Editing a nanobody against ribosomal protein bS6

The target was bS6, a protein of the small ribosomal subunit, from Planctomycetota.

Target sequence: MALNVYEGMFILDSGRYARDPEGVAAQVNKLVTDAGGEILVSRQWEERRLAYPIKGQRKGLYWLMYFRLDSLQLAELNRQFDLYDANIRNLFIKIDPRIVDELVKHAEAGPAAMADRQLPDLEEDEEGTEEDYEEDEE

Starting nanobody, numbered sequentially like the target: QGQLVESGGGLVQPGGSLRLSCADAGDTFSNSQMAWYRQAPGKERELVARISAWGGIKYADFVKGRFTISRDNAKSTLYLQMNSLKPEDTAMYYCARRPSFILPGEYWGQGTRVTVSA

Co-folded model of the target and the binder:
């Protein structure tokens, strides 16, 4: 059992969010706090076009969260987000404790304050991971 | 220490192959964005290949299908399979890991040398 800080990136249903922004935000936060997580920052980040439509949506709302959670709870948290229909995708990365304060500060400042915003992107980087190599493309 | 350790470099003739490995002893490998960079003598460091957090892959134009990036999260290891090597590929090759989605900057390995000469 280890209490870690995680960076969560979510792609949320833009239409659901537009109709009920407070309700969607509350549910995203509730899933984390119900798992015993402590939210350090949770906020809308950016709306971006998806590489392909997901659940009928051509756009997704990127949502950023930093939260503290027992590592044993992470699998269940992922399952709960998989069941939440406003959540298109989510990914959690364990954060080095030494940079947590800096990350929280930047997250509170927002995307407009950032010099470099290399968000996960379905469109530009989506090709899949391969174990084999390709030699003869030239 | 105990972050990123590259291996698999060496001397190879043109047309040959090498497989580079990068072991990440840190607990933060899984789902992190990882990349290979290279730096030839007298040149600036340049991206070779990148795996994004969600598995998307990007290659530099000069790769042209000759290299393949992959990773094994269970072993915390990043790979670069390099085929059809050319003398222009001679460089130090570095593994890099981005520590978060939103901050610039990367953790770097010490590098492994690749020399391609007749």
């Amino acid at each position: 059992m280890a209490l870690n800080v995680y960076e969560g990136m979510f792609i949320l249903d833009s239409g659901r969010y537009a109709r009920d922004p407070e309700g969607v935000a509350a549910q995203v936060n509730k899933l984390v706090t119900d798992a015993g997580g402590e939210i350090l920052v949770s906020r809308q980040w950016e709306e971006r076009r998806l590489a392909y439509p997901i659940k009928g949506q051509r756009k997704g709302l990127y949502w950023l969260m930093y939260f503290r959670l027992d590592s044993l709870q992470l699998a269940e948290l992922n399952r709960q987000f998989d069941l939440y229909d406003a959540n298109i995708r989510n990914l959690f990365i364990k954060i080095d404790p030494r940079i947590v304060d800096e990350l929280v500060k930047h997250a509170e400042a927002g995307p407009a304050a950032m010099a470099d915003r290399q968000l996960p992107d379905l469109e530009e980087d989506e090709e899949g991971t391969e174990e084999d190599y390709e030699e003869d493309e030239e | 220490q105990g972050q990123l350790v590259e291996s698999g470099g060496g001397l190879v003739q043109p047309g040959g192959s090498l497989r580079l490995s990068c072991a990440d002893a840190g607990d933060t490998f899984s789902n992190s964005q990882m990349a290979w960079y290279r730096q030839a003598p007298g040149k600036e460091r340049e991206l070779v290949a990148r795996i994004s957090a969600w598995g998307g892959i990007k290659y530099a134009d000069f790769v042209k299908g000759r290299f393949t990036i992959s990773r094994d999260n269970a072993k915390s290891t990043l790979y670069l399979q390099m085929n059809s090597l050319k003398p222009e590929d001679t460089a130090m090759y570095y593994c890099a890991r981005r520590p978060s989605f939103i901050l610039p900057g990367e953790y770097w390995g010490q590098g492994t040398r690749v020399t391609v000469s007749a």

The site combined target strands bearing M9, W45, L64, L91 and I93, a helix bearing L103, H106 and A107, and an acidic loop around D116 to E123. All structures and binding effects here were predicted by computer, not measured. Each variant was made from the best design so far, called the reference, which was initially the starting nanobody. Edits were carried forward only when a variant replaced it.

The first variant changed I to G at position 102, in CDR3. The isoleucine had rested against target W45, L64, Y66, L103, H106 and A107. Predicted binding was severely impaired, and no reliable pose emerged. Removing the side chain probably left a gap between the target's strands and helix.

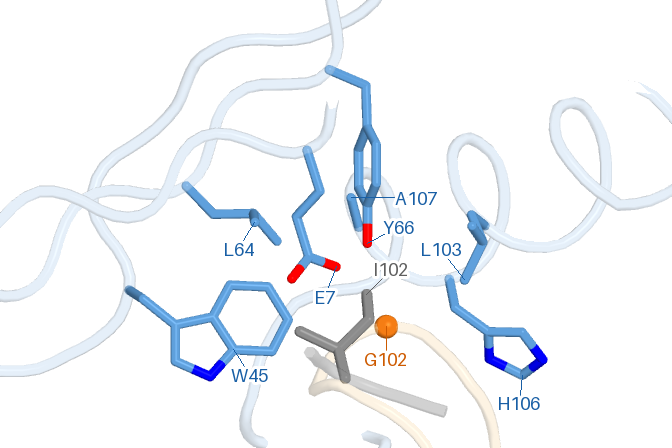
I to G at position 102, with the old side chain gray, the new residue orange, and target residues including W45, L64 and Y66 blue. Only one of the repeated predictions is pictured each time, with dashes for its possible hydrogen bonds; only those that persist from model to model count as bonds in the text.

Next came S to D at position 52, in CDR2, with I to V at position 102. The serine had no stable partner, whereas the isoleucine bridged strands and helix. This variant was predicted to bind far more weakly than the reference and could not be placed with confidence. Either shorter packing or a negative charge near the acidic loop could have been responsible.

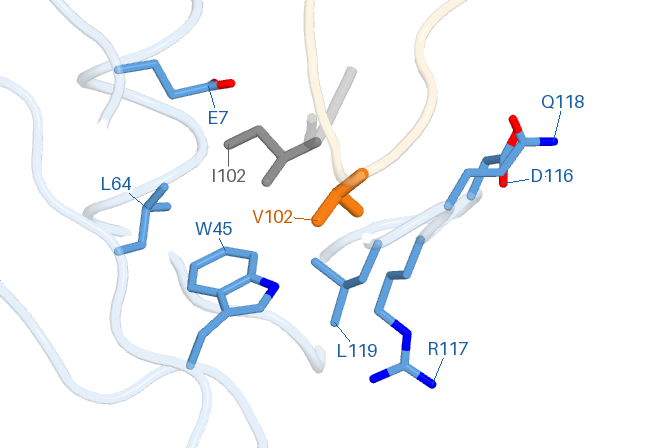
I to V at position 102, overlaid on the reference pose, with target E7, W45 and L64.

I to V at position 102 was then paired with W to N at position 54, whose CDR2 tryptophan had covered target I11, R89, N90, L91 and P120. Against the reference, modelled binding was far weaker, with no settled pose. Asparagine likely could not replace the broad ring, although the valine may also have contributed.

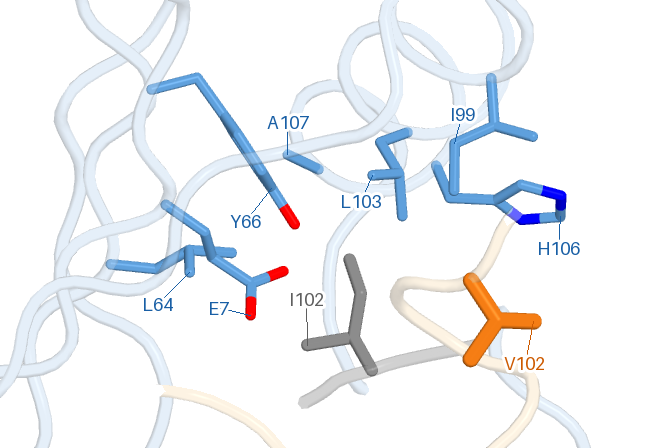
I to V at position 102, overlaid on the reference pose, with target L64, Y66 and H106.

A single edit changed R to N at position 50, a CDR2 residue with no lasting target contact. With asparagine in place, the nanobody was expected to bind much worse, and its placement was uncertain. Direct contacts did not explain this loss.

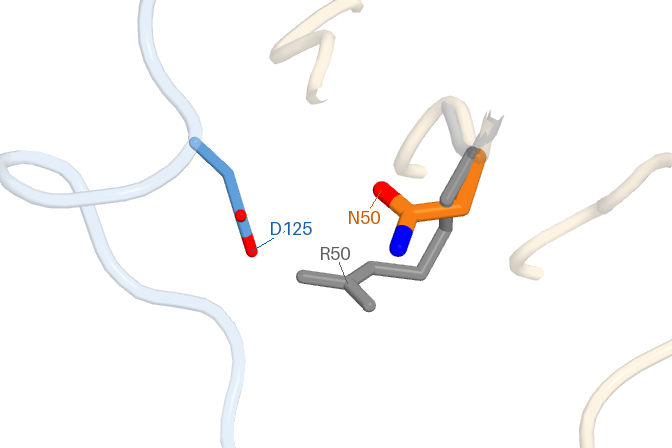
R to N at position 50, overlaid on the reference pose, with target D125.

W to M at position 54 came with I to Y at position 57. The tryptophan had lain across the target strands, while the isoleucine only grazed target D125, E126 and E127. The pair sharply weakened predicted affinity and gave no dependable pose. Hydrophobicity without a flat ring may have been insufficient at 54, but the tyrosine's effect could not be separated.

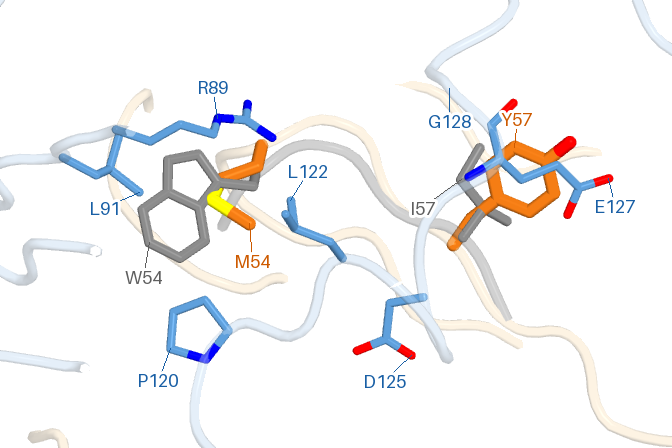
W to M at position 54 and I to Y at position 57, overlaid on the reference pose, with target R89, L91 and D125.

Another variant combined R to K at position 50 with F to E at position 101. The arginine had no regular partner, but the CDR3 phenylalanine contacted target E7, M9, L91, I93 and P120, with a hydrogen bond from its backbone to E7. This was a much weaker predicted binder than the reference, with no convincing pose. A carboxylate probably suited this largely nonpolar pocket poorly, especially beside target E7, though the lysine could also have mattered.

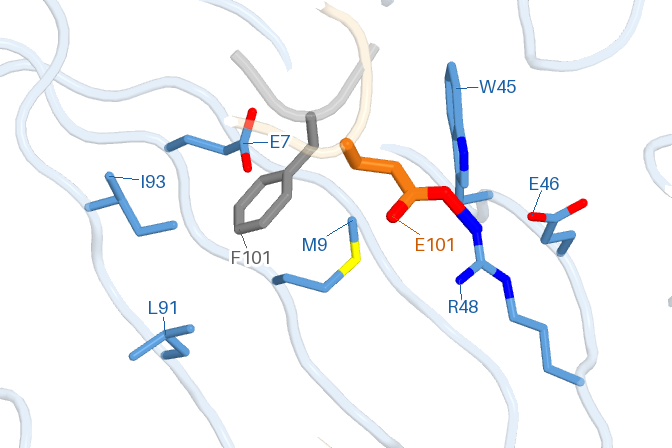
F to E at position 101, with target E7, M9, L91 and I93.

In CDR1, N to F at position 31 replaced a residue that touched target L91 and hydrogen-bonded to the backbone of target F92. Computed binding was greatly impaired, leaving the pose unresolved. The phenylalanine side chain could not supply that hydrogen bond, and its bulk may have crowded the strand.

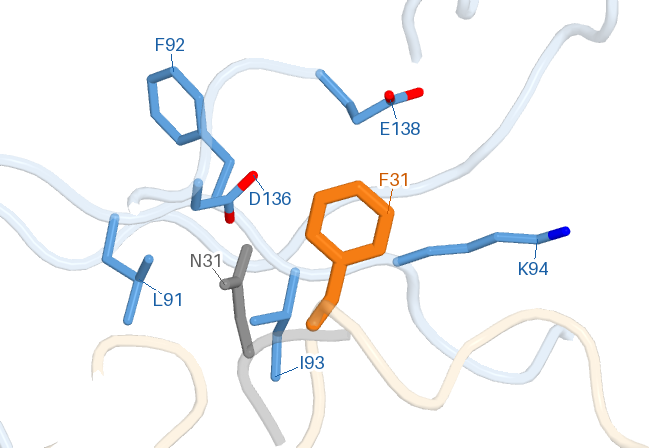
N to F at position 31, with target L91, F92 and I93.

G to L at position 55 accompanied I to L at position 102. The CDR2 glycine had no consistent contact, and the isoleucine sat beside target W45 and L64. The variant was predicted to bind far less strongly than the reference, with no trustworthy placement. The CDR2 turn may have needed glycine's flexibility, or leucine's different branching may have fitted poorly at 102.

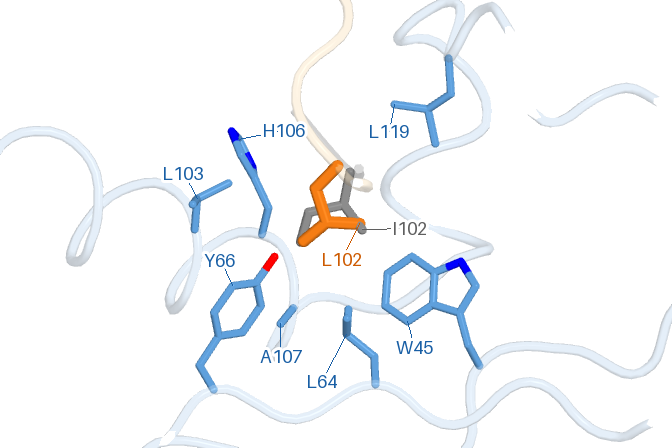
I to L at position 102, with target W45, L64 and Y66.

The next edits were G to A at position 56 and L to Q at position 103. The glycine had brushed target D125 and E126, and the CDR3 leucine had leaned on target E102, L103 and H106. Relative to the reference, modelled binding was much weaker, and no clear pose formed. Lost nonpolar packing on the helix was one plausible cause, a constrained CDR2 turn another.

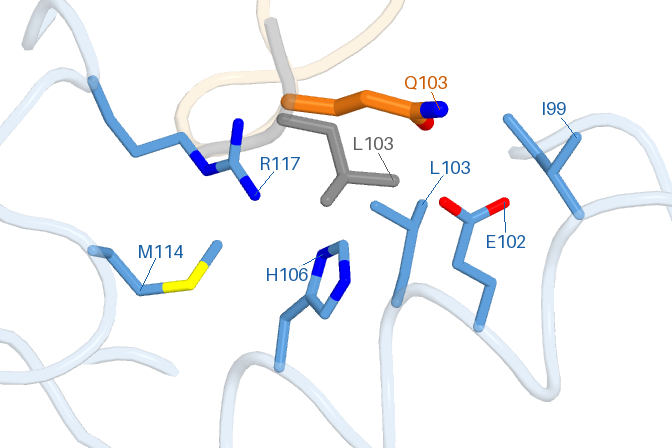
L to Q at binder position 103, with target E102, L103 and H106.

I to T at position 102 and L to Y at position 103 altered both of these helix-facing CDR3 residues. With them in place, the nanobody was expected to bind about as well as the reference, which was retained. In a shifted pose, the threonine kept only target W45 and L64, while the tyrosine preserved the leucine's contacts and hydrogen-bonded to target E102. Binder Q1 gained packing, and binder D27 and P104 lost some. Isoleucine was therefore not indispensable, perhaps because the tyrosine compensated.

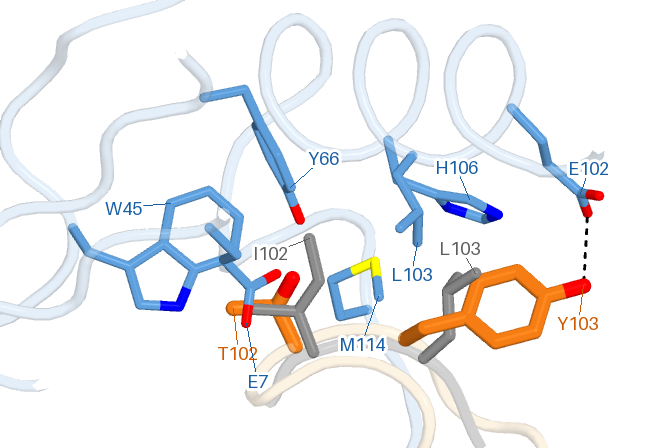
I to T at position 102 and L to Y at position 103, with target W45, E102 and H106.

S to R at position 52 was combined with I to T at position 57. The serine had lacked a steady partner, and the isoleucine had only skimmed the target's acidic tail. The edits greatly weakened predicted affinity, with no reliable pose. The old contacts offered little explanation, though arginine may have been too bulky here.

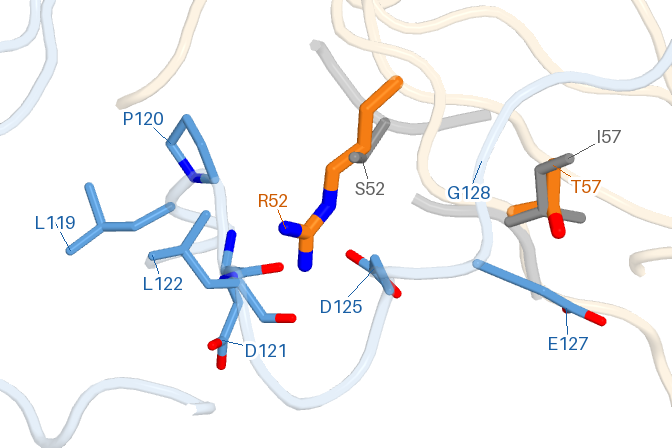
S to R at position 52 and I to T at position 57, overlaid on the reference pose, with target P120, D121 and D125.

S to G at position 32 removed a CDR1 side chain that lightly touched target I93. This was a predicted binder comparable to the reference, and it was not carried forward. Glycine kept the faint contact, while the pose shifted and binder D27, T28 and P104 lost packing. The serine side chain apparently contributed little.

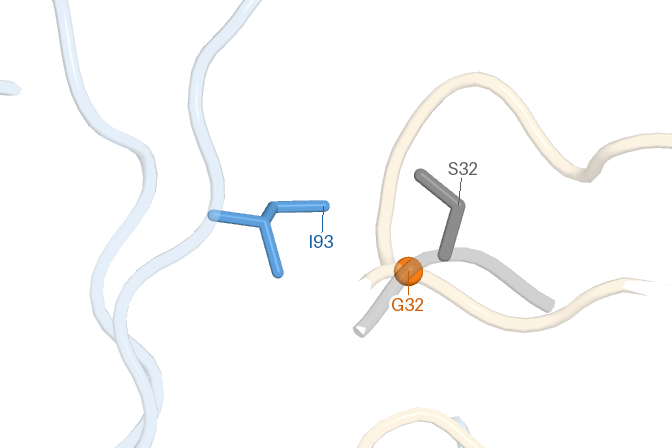
S to G at position 32, with target I93.

In CDR3, R to H at position 98 came with P to A at position 104. The arginine had hydrogen-bonded to target Q118, and the proline had rested on target D116. Predicted binding was heavily impaired, and the complex was poorly defined. Histidine may have lacked the reach or charge for the acidic loop, or alanine may have loosened CDR3.

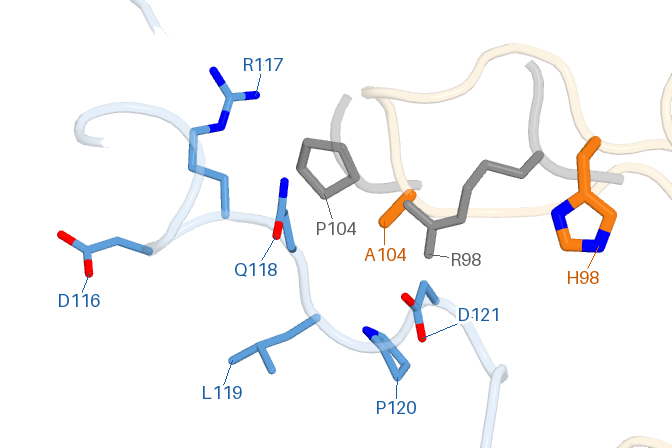
R to H at position 98 and P to A at position 104, with target D116 and Q118.

N to Q at position 31 was paired with P to L at position 99. The asparagine had engaged target L91 and the F92 backbone, and the CDR3 proline had touched target I99. This variant was predicted to bind more strongly and became the reference. Glutamine kept the hydrogen bond and added packing against target F92, while leucine only grazed target I93, I95 and I99. As the pose shifted, binder S52 gained a hydrogen bond to the target D121 backbone, and binder P104 left target D116. The longer amide plausibly fitted the strand better, although neither edit was tested alone.

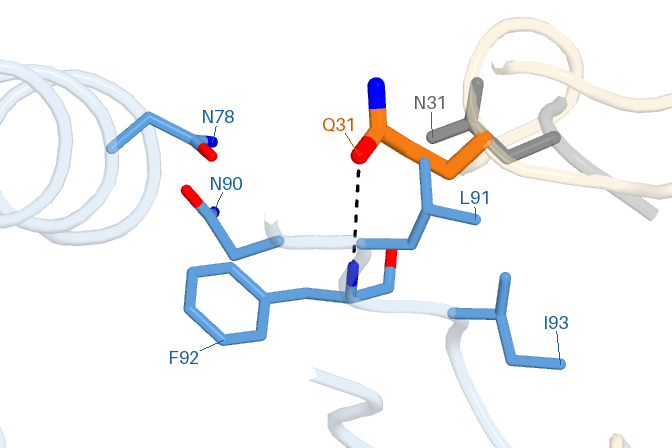
N to Q at position 31, with target L91, F92 and I93.

L to F at position 103 followed, with G to L at position 105. In the new reference, the leucine at 103 contacted target E102, L103, H106 and M114, and the glycine had no stable partner. Against that reference, modelled binding was stronger, so both edits were kept. Phenylalanine lay against target L103, H106 and M114, and the new leucine brushed target I99. Binder F101 and P104 gained packing, while binder R98 and I102 lost some. An aromatic face may have suited the helix, consistent with the earlier tyrosine, but position 105 could also have reshaped the loop.

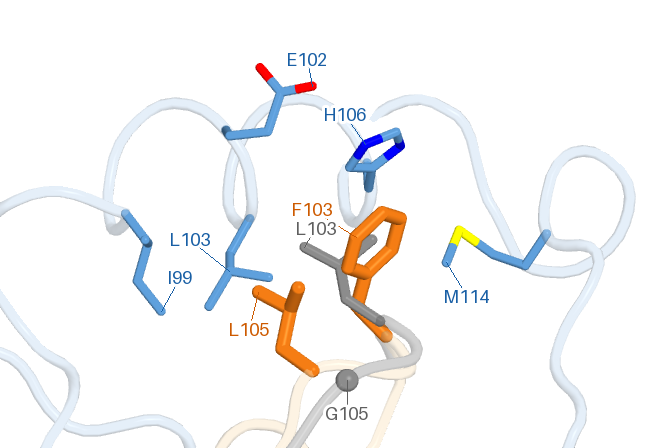
L to F at position 103 and G to L at position 105, with target I99, L103, H106 and M114.

The next variant carried F to W at position 101 and F to G at position 103. The first ring had occupied the pocket around target M9, L91 and I93, and the second had covered the helix. With these edits, the nanobody was expected to bind far worse. The pose moved, and tryptophan reached target W45, Y62 and L64 while leaving L91 and I93. Glycine scarcely met target L103, and binder T28 and Q31 lost their hydrogen bonds to the target backbone. An oversized ring, lost helix packing, or both probably displaced the binder.

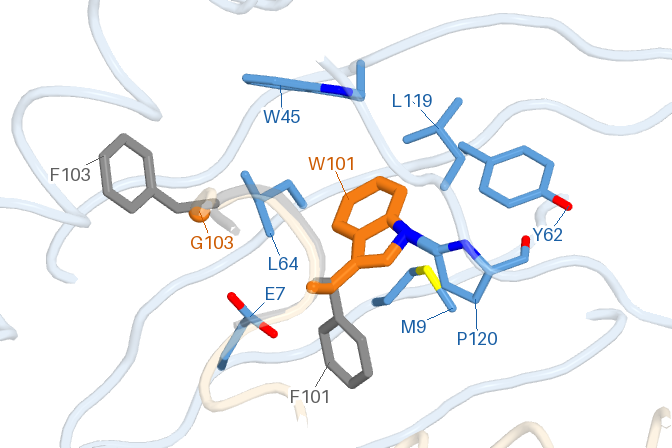
F to W at position 101 and F to G at position 103, with target M9, W45, Y62 and L64.

A to G at position 53 removed a CDR2 methyl group that had pressed on target L91. The edit improved predicted affinity and entered the reference. Glycine hardly touched that leucine, but neighbouring binder W54 gained a hydrogen bond to the target N90 backbone, while binder R50 lost a salt bridge to target D121. Extra room or backbone freedom probably let the tryptophan settle more favorably.

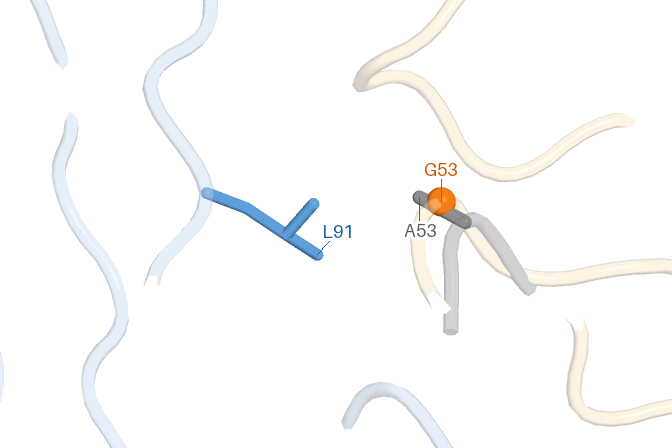
A to G at position 53, with target L91.

T to S at position 28 came with F to M at position 101. The CDR1 threonine had touched target I93 and hydrogen-bonded to the target K94 backbone, and the phenylalanine had filled its pocket around target M9. This was a weaker predicted binder than the reference. Both new residues kept their predecessors' contacts, but binder Q31 lost its hold on target F92 and binder W54 left target M9, although binder R50 and S52 gained contacts with target D121. Slimmer side chains may have braced the surrounding loops less well.

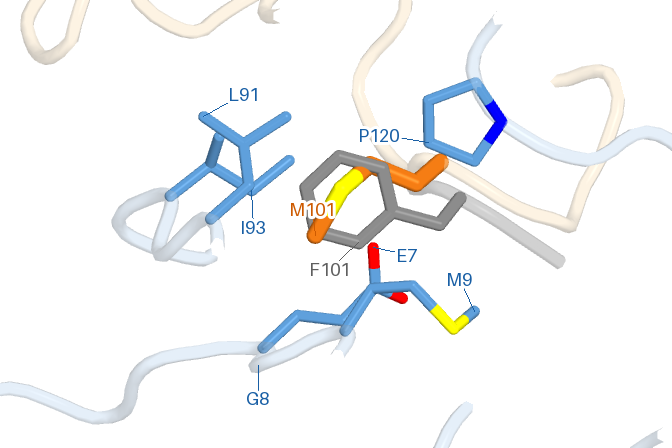
F to M at position 101, with target E7, M9, L91 and I93.

The best design overall carried N to Q at position 31, A to G at position 53, P to L at position 99, L to F at position 103 and G to L at position 105. It was predicted to bind far better than the start, with a confidently modelled interface.

Final sequence: QGQLVESGGGLVQPGGSLRLSCADAGDTFSQSQMAWYRQAPGKERELVARISGWGGIKYADFVKGRFTISRDNAKSTLYLQMNSLKPEDTAMYYCARRLSFIFPLEYWGQGTRVTVSA

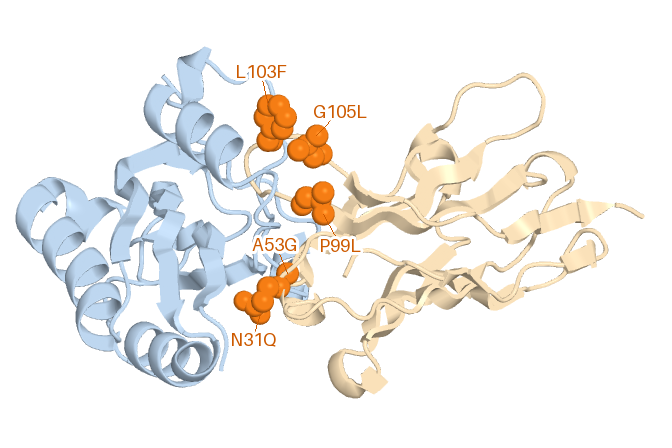
The final complex, with the target pale blue, the binder pale orange, and side chains differing from the start as orange spheres.

For this target, the predictions favored a hydrophobic center: binder W54 and F101 against the strands, I102 between strands and helix, and an aromatic residue at 103 against the helix, with glycine at 53 beside the tryptophan. Polar contacts surrounded it. Binder T28, Q31, S52 and G56 hydrogen-bonded to the target backbone, while binder D27 and R98 formed salt bridges with target K94 and D116, respectively.

Single edits argued against glycine at binder position 102, phenylalanine at 31 and asparagine at 50. Paired edits suggested, less firmly, avoiding replacement of binder W54 or R98, a charged, larger or more flexible residue at 101, glutamine or glycine at 103, and added bulk at 52, 55 or 56. Overall, the predictions favored closely fitted nonpolar side chains, with small neighbours in CDR2 and hydrogen bonds around the rim.